Client: What is the target, and where is the site?

Consultant: It is a RelE/ParE family toxin from a type II toxin-antitoxin system of Niveispirillum, possibly just one domain. The site is mostly helical, mixing charged and hydrophobic side chains. All structures and binding effects here are computed, not measured.

Client: The target sequence is: MPLVEFSQQADRDLIIIWRFIADNNKAAADALVRKLGKSARLYAQNPAMGRLSPQLGADIRCFPLGRYLIFYRPQPDGILVIRILHAARDIDAEFPHD

The starting antibody Fv, numbered sequentially along each chain, is: VH: QVQLQQSGAELSKPGASVKMSCKASGYTFTSNYMHWIKQRPGQGLEWIGYIEPGDGKTEYNQNFKDKATLTADKSSSTAYMELSSLTSEDSAVYYCARDGYGLDYWGQGTTLTVSS VL: DIQLTQSPSSLAVSAGDNVTMSCKSSQSLLLEYLRKNLLAWYQQKPGQSPKLLIYWASNRDSGVPDRFTGSGSGTDFTLTISRVQVEDLAIYYCHQDYSRATFGGGTKLEIK

Modelled complex:
């Protein structure tokens, strides 16, 4: 029973992304959310599958979803999704350092 | 301790522009969206828009799309709002608020008075 | 845009009473895959900035007394204040961030 949890900022990221797409194509926006849920559950079962992002934190990993990167931290019972960012963003500016 | 410190009261003439600031401290400025809210005297709260400080992406209430411009300066951890073509309807208190679980921290407000 | 309708617009009660106020949304605020209602409640005391009370319909923000209770789902939401105290004199606003954010018109609470 692996858990998928979202940080407060990841929830906001996803809502903003969904609305941006849904303004022109609600079906595509809903499909993205369903794909995220599916992928996140897979990564929650196997938290080491994601690519390490050591420049963003020692234990932070990511996986792609369309034009977005899903950043997460492995947890004992699943994953915590930390941010959902467009791949062209300045990723270092979005994570706290120490 | 998260703190949002807004710039001081503004007195402006109709037709002018004003730019007010919201300086963030106590957290990483680019980790949270920043919202702006208008409150006219004796009235309710009206959402103006937000900015994502990391990349400058904004979304506006349609009523403010031609009135407000939101920007952010990552190096000073400061969000800005510029209001253009001021009228007496723009006289209000303006708040910045951080987007956490809800709008969890608010600035003290900036009072704008537009008078002839 | 999502319209939030608060009722009543004002009420006056005695200290120690229980108070219930309503916020109704023109469309569902339930984000189904997260199982969260994107509805918050804010308290604004005279001369002060608004303060977050409740997020996601029913979660109290840190430091909010447990006499403040949020409930509801979908389109119908309620804020309940048990054993109202004099310092609860304020205007209470609901707020949605499911879409472009909007606030309700507010409920003014007075203590007789």

Does VH p.Asn32Asp / VL p.Tyr98Asp sacrifice binding strength?

Consultant: Yes, predicted strength is sacrificed. In the starting design, VL Tyr98 rests against target Trp18, while VH Asn32 grazes target Gln8 and Gln9. The variant has no reliable pose, so its contacts are unknown. Trading an aromatic ring for a carboxylate beside tryptophan is a plausible cost, but either edit could be responsible.

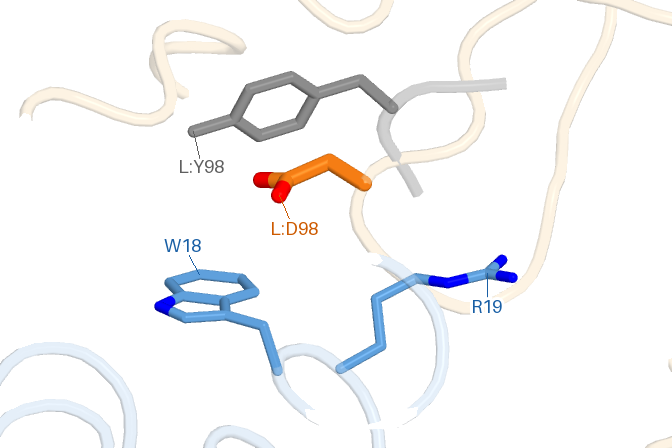
VL p.Tyr98Asp near target Trp18 and Arg19, with the old side chain gray, the new one orange and target residues blue. These views use one predicted model apiece and draw its polar contacts as dashes; the discussion ignores those that don't recur across predictions.

Client: Does VH p.Asp99Glu / VL p.Tyr33Phe leave binding intact?

Consultant: No, it is predicted to impair binding. VH Asp99, in CDR-H3, forms a salt bridge with target Arg12, and VL Tyr33, in CDR-L1, lies against target Val33. Both edits are conservative, one adding a methylene and the other removing a hydroxyl, yet the complex becomes uncertain. Their effects cannot be separated here.

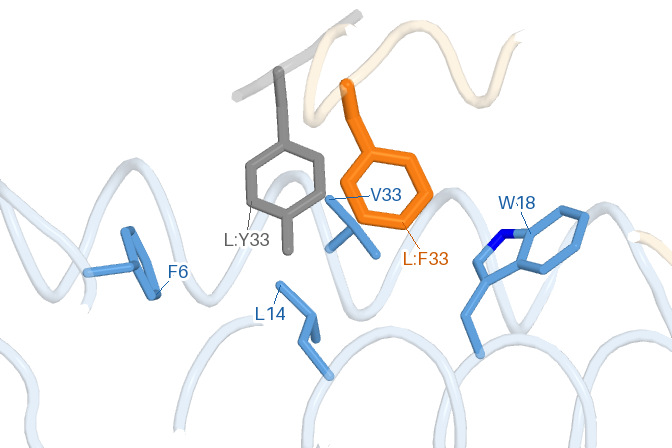
VL p.Tyr33Phe with target Phe6, Leu14, Trp18 and Val33.

Client: Rank VH p.Asp99Glu alone against the running best: which binds more strongly?

Consultant: The running best, still the starting design, is predicted to. Glutamate keeps the charge that pairs with target Arg12, but no dependable pose emerges. In this arrangement, the longer side chain may put that charge in an awkward place.

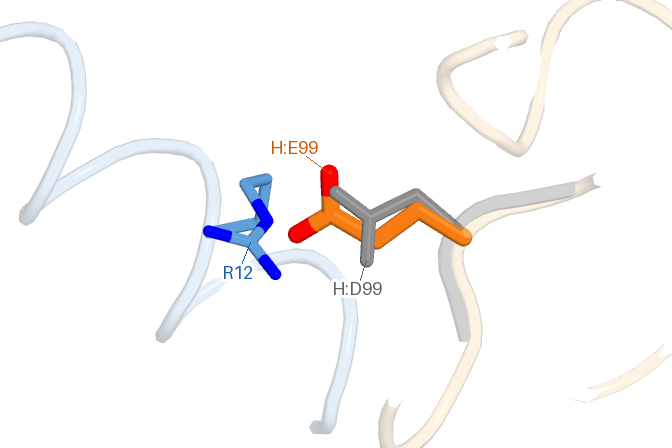
VH p.Asp99Glu beside target Arg12, laid onto the earlier design's pose.

Client: Does VL p.Leu38Ser cost binding strength?

Consultant: Yes, modelled strength falls. VL Leu38 makes hydrophobic contact with target Ile15. The variant's placement is unresolved, but small, polar serine would probably leave that isoleucine less well covered.

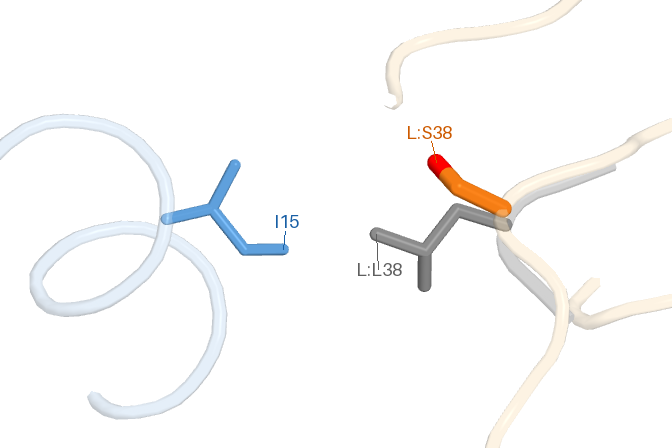
VL p.Leu38Ser beside target Ile15, superimposed on the earlier design's pose.

Client: Does binding stay intact with VH p.Asn32Gln / VL p.Ser99Asp?

Consultant: No, it is expected to weaken. VH Asn32 only brushes target Gln8 and Gln9, and VL Ser99 makes a backbone hydrogen bond to target Arg19. An acid near arginine sounds attractive, but a backbone bond need not benefit from side-chain charge. With no trustworthy pose, the cause stays open.

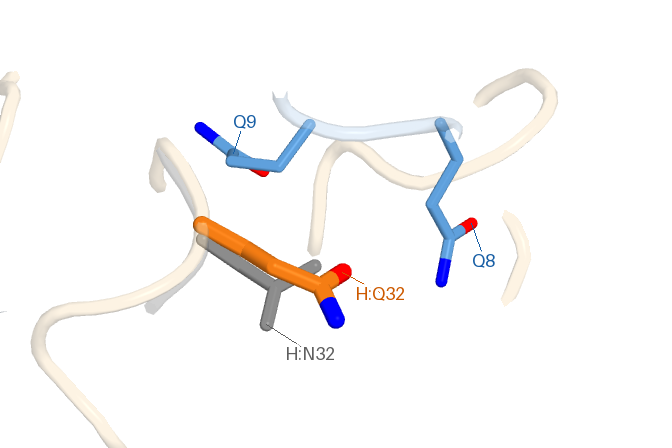
VH p.Asn32Gln near target Gln8 and Gln9, shown on the earlier design's pose.

Client: Which binds more strongly, VH p.Gly100Ile or the running best?

Consultant: The running best, by prediction. VH Gly100 makes only glancing contact with target Gln8, and the isoleucine variant cannot be placed reliably. Glycine may matter because it takes little room and permits backbone angles that other residues resist.

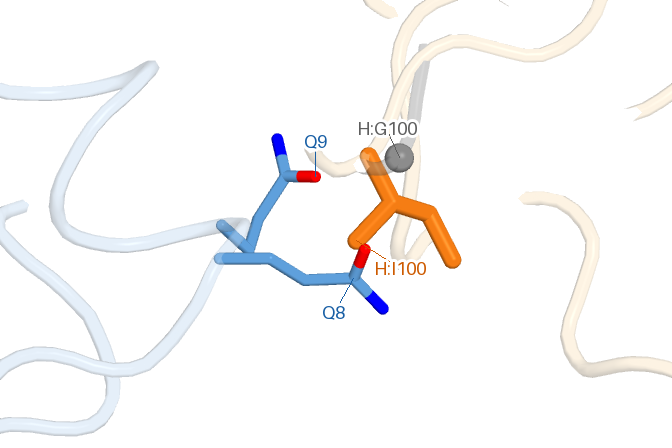
VH p.Gly100Ile near target Gln8 and Gln9, laid onto the earlier design's pose.

Client: Is strength sacrificed by VH p.Tyr33Ala / p.Gly100Pro?

Consultant: Yes, computed strength drops, and the pose is uncertain. VH Tyr33, in CDR-H1, sits against target Arg12 and Ile16 and hydrogen-bonds to target Asp13. Alanine has neither its ring nor its hydroxyl, while proline constrains CDR-H3 where glycine was flexible. Either could hurt.

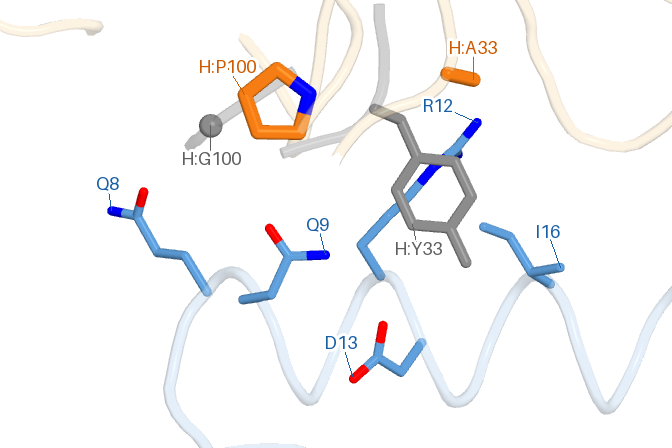
VH p.Tyr33Ala / p.Gly100Pro with target Gln8, Gln9, Arg12, Asp13 and Ile16.

Client: Does VH p.Asp99Gly leave binding intact?

Consultant: No, predicted binding suffers, with no settled pose. Glycine removes the side chain that touches target Arg12 and pairs with its charge. Since glutamate also fares worse, this arrangement seems to need both the charge and the reach of aspartate.

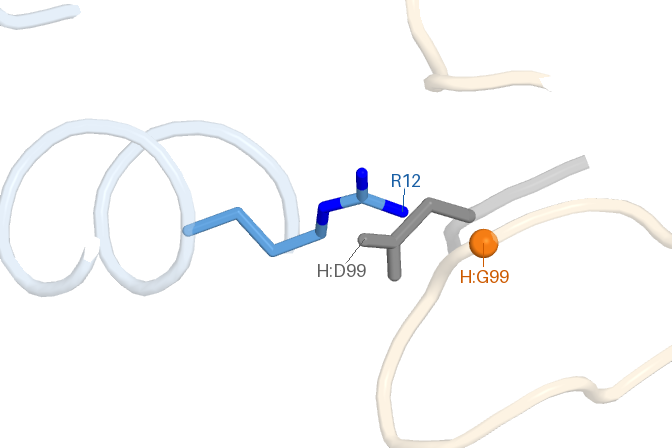
VH p.Asp99Gly beside target Arg12.

Client: How does VH p.Asp99Thr / p.Gly100Met rank against the running best?

Consultant: The running best is modelled as stronger. Threonine cannot form the salt bridge to target Arg12, and methionine adds bulk near target Gln8. Both fit the earlier concerns, though this variant isolates neither and yields no credible pose.

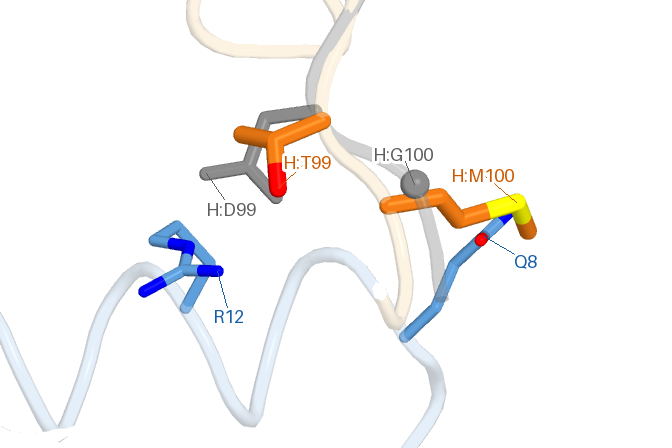
VH p.Asp99Thr / p.Gly100Met near target Gln8 and Arg12, superimposed on the earlier design's pose.

Client: Does VH p.Tyr50Glu / p.Gly100Ala give up strength?

Consultant: Yes, according to the prediction. VH Tyr50, in CDR-H2, leans on target Ile16, a hydrophobic partner poorly suited to glutamate. The new contacts are unknown, and the paired edit leaves it unclear whether even alanine is too much at VH position 100.

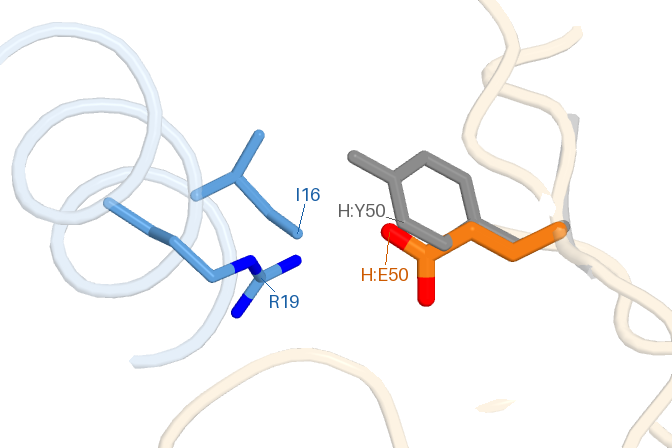
VH p.Tyr50Glu near target Ile16 and Arg19, shown on the earlier design's pose.

Client: Is binding left intact by VL p.Leu38Pro?

Consultant: No, it is computed to be weaker, without a clear pose. Proline is nonpolar, but lacks leucine's reach toward target Ile15 and may distort the backbone. Together with serine, it suggests that this position needs a sizeable hydrophobic side chain.

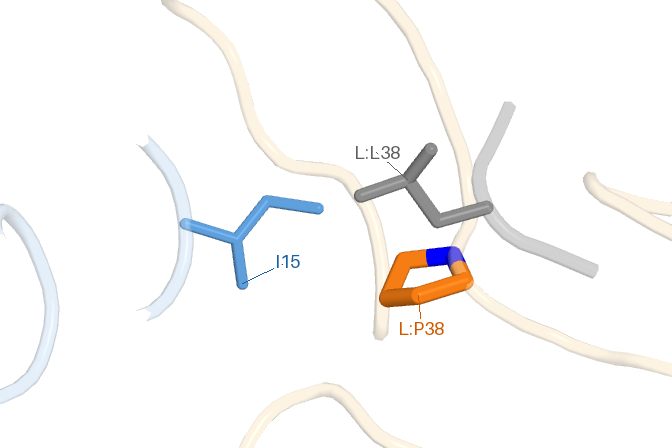
VL p.Leu38Pro beside target Ile15.

Client: Rank VL p.Lys36Leu against the running best: which is stronger?

Consultant: The running best has the stronger predicted binding. VL Lys36, in CDR-L1, forms a salt bridge with target Asp11. How the variant sits is unclear, but leucine offers that carboxylate neither a positive charge nor a hydrogen bond, which probably explains the loss.

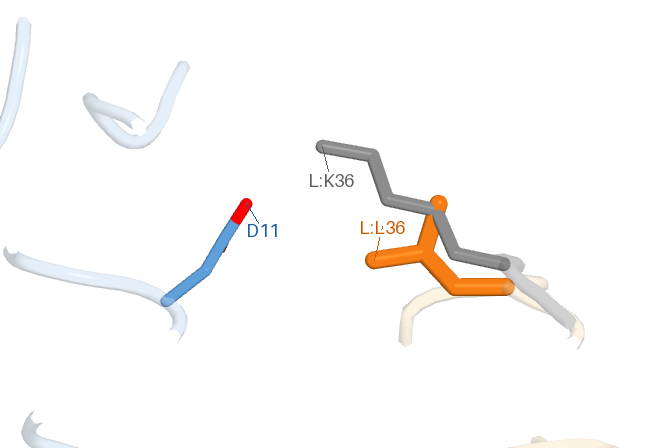
VL p.Lys36Leu beside target Asp11, laid onto the earlier design's pose.

Client: Does VH p.Gly54Tyr / VL p.Ala101Ser sacrifice strength?

Consultant: Yes, expected strength declines. VH Gly54 skims target Arg89 and Glu94, and VL Ala101 has no consistent target contact. Tyrosine might crowd the target or strain CDR-H2, but with no firm pose the contacts do not explain the result.

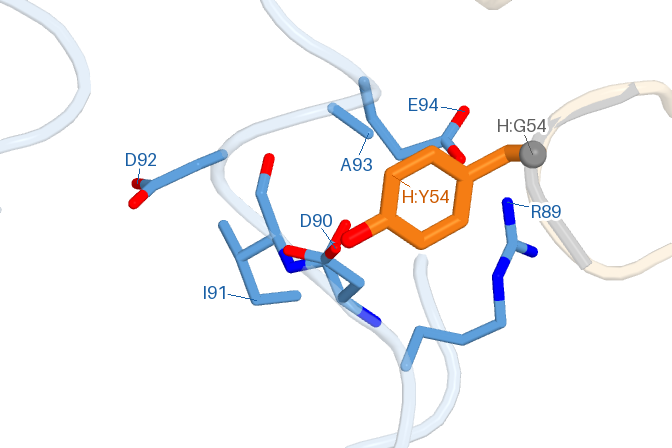
VH p.Gly54Tyr near target residues Arg89 through Glu94, superimposed on the earlier design's pose.

Client: Does VH p.Gly100Thr preserve binding?

Consultant: No, modelled binding is impaired and the pose is again doubtful. Threonine could in principle hydrogen-bond to target Gln8, yet it fares worse than glycine, as isoleucine does. Every replacement tried here accompanies a loss, suggesting a limit on space or backbone shape.

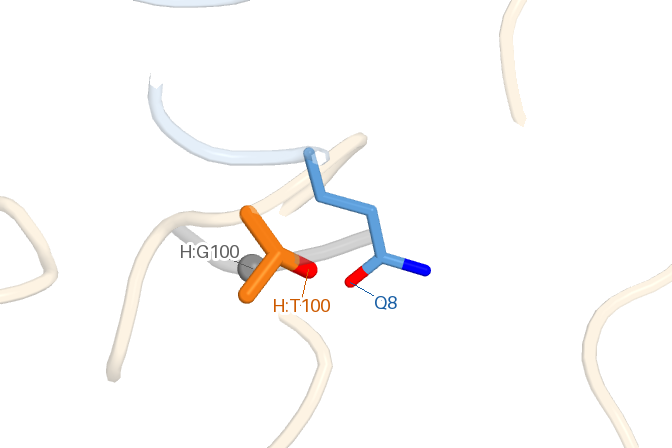
VH p.Gly100Thr beside target Gln8.

Client: Which binds more strongly, VH p.Glu52Asp / VL p.Asp97Glu or the running best?

Consultant: The variant is predicted to be far stronger, and becomes the running best. VH Glu52 forms salt bridges with target Arg83 and Arg89; the shorter Asp52 keeps only Arg89. In CDR-L3, VL Asp97 pairs with target Arg12, whereas the longer Glu97 lies against target Arg19 and pairs with it instead.

The pose shifts too. VH Asp99 trades its salt bridge with target Arg12 for a backbone hydrogen bond to it, VH Tyr101 settles against that arginine, and VL Tyr33 reaches target Phe6. Both edits keep their charge, so the gain probably comes from better placement and packing, though neither can be credited alone.

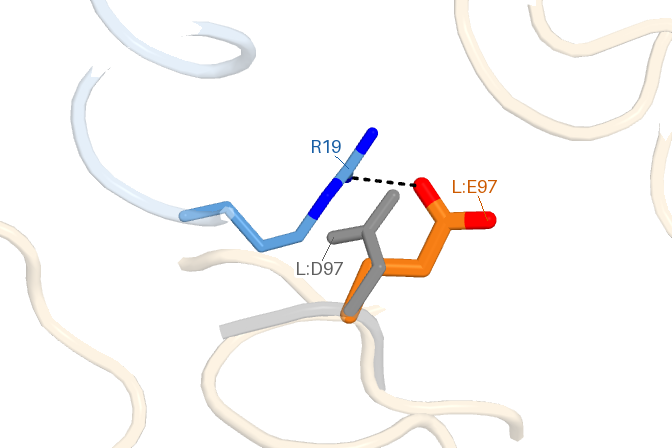
VL p.Asp97Glu beside target Arg19, with the old binder laid onto the new pose.

Client: On that background, does VH p.Thr58Ser / VL p.Tyr98Arg sacrifice strength?

Consultant: Yes, the predicted loss is large, so neither edit is kept. VL Tyr98 rests on target Trp18 and Lys26. Arginine still touches Trp18, but brings positive charge close to Lys26. VH position 58 loses its faint contact with target Phe20, although VH Glu59 now meets that ring. VL Leu31 also leaves target Ile15, and VL Tyr33 leaves target Phe6 and Leu14.

Repulsion and looser hydrophobic packing are likely causes, though the edits are not separated. Since the aspartate variant also fares worse, a neutral aromatic may suit VL position 98 better than either charge.

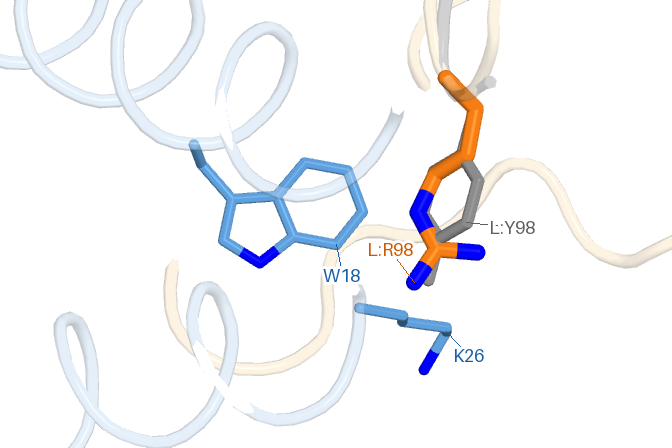
VL p.Tyr98Arg with target Trp18 and Lys26.

Client: Does VH p.Asp99Glu leave binding intact in the current running best?

Consultant: Yes, and predicted binding improves, so the edit is carried forward. In the shifted pose, VH Asp99 has a salt bridge with target Arg19 and a backbone hydrogen bond to target Arg12. Glutamate keeps both, and VH Tyr101 gains a hydrogen bond to target Gln9. The same edit is unfavorable in the starting design, where the charged partner is Arg12. Its extra length may suit Arg19 better, letting the loop settle.

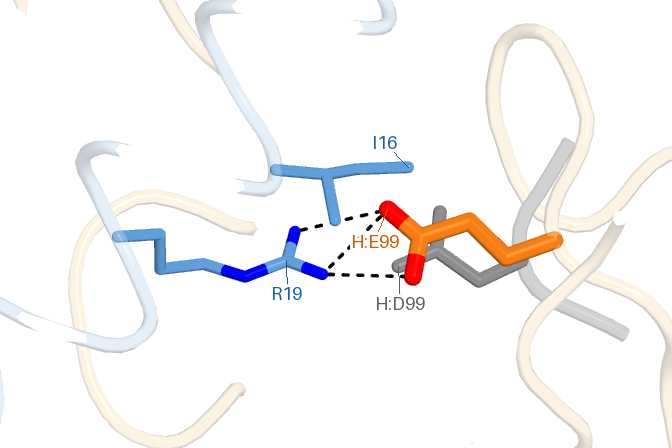
VH p.Asp99Glu with target Ile16 and Arg19.

Client: Which design is best overall?

Consultant: The one carrying VH p.Glu52Asp / p.Asp99Glu and VL p.Asp97Glu. It is predicted to bind far more strongly than the start, with a confidently modelled interface.

Its sequence is: VH: QVQLQQSGAELSKPGASVKMSCKASGYTFTSNYMHWIKQRPGQGLEWIGYIDPGDGKTEYNQNFKDKATLTADKSSSTAYMELSSLTSEDSAVYYCAREGYGLDYWGQGTTLTVSS VL: DIQLTQSPSSLAVSAGDNVTMSCKSSQSLLLEYLRKNLLAWYQQKPGQSPKLLIYWASNRDSGVPDRFTGSGSGTDFTLTISRVQVEDLAIYYCHQEYSRATFGGGTKLEIK

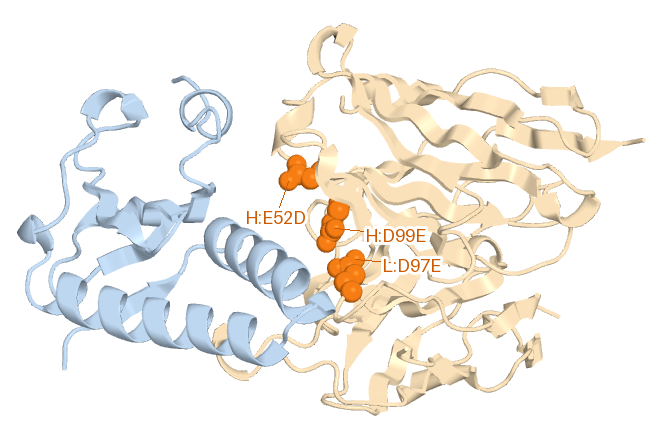
The whole final complex, with the target pale blue, the binder pale orange and side chains that differ from the start as orange spheres.

Client: What does this target want from a binder?

Consultant: The predictions favor well-placed charges around a hydrophobic patch. Aspartate at VH 52 pairs with target Arg89, glutamate at VH 99 with target Arg19, and lysine at VL 36 with target Asp11. Glutamate at VL 97 belongs to the favored combination, although its contact with Arg19 in the final model is a backbone hydrogen bond.

For packing, they favor leucine at VL 38 against target Ile15 and tyrosine at VL 98 against target Trp18. VL Leu31, Tyr33, Leu34 and Trp56 together cover target Phe6, Leu14 and Ile15, and VH Tyr33 covers target Ile16. VH Tyr101 lies on target Gln8 and Arg12 and hydrogen-bonds to target Gln9, with glycine preferred next to it at VH 100.

They disfavor shrinking VL Leu38, removing the charge at VL 36 or VH 99, adding bulk at VH 100 and, less certainly, placing a charge at VL 98. Most of those losses arise in the starting design and lack a dependable pose, so their explanations are tentative. Above all, the predictions favor matching each acid's length to its pose, since one extra methylene can hurt in one arrangement and help in another.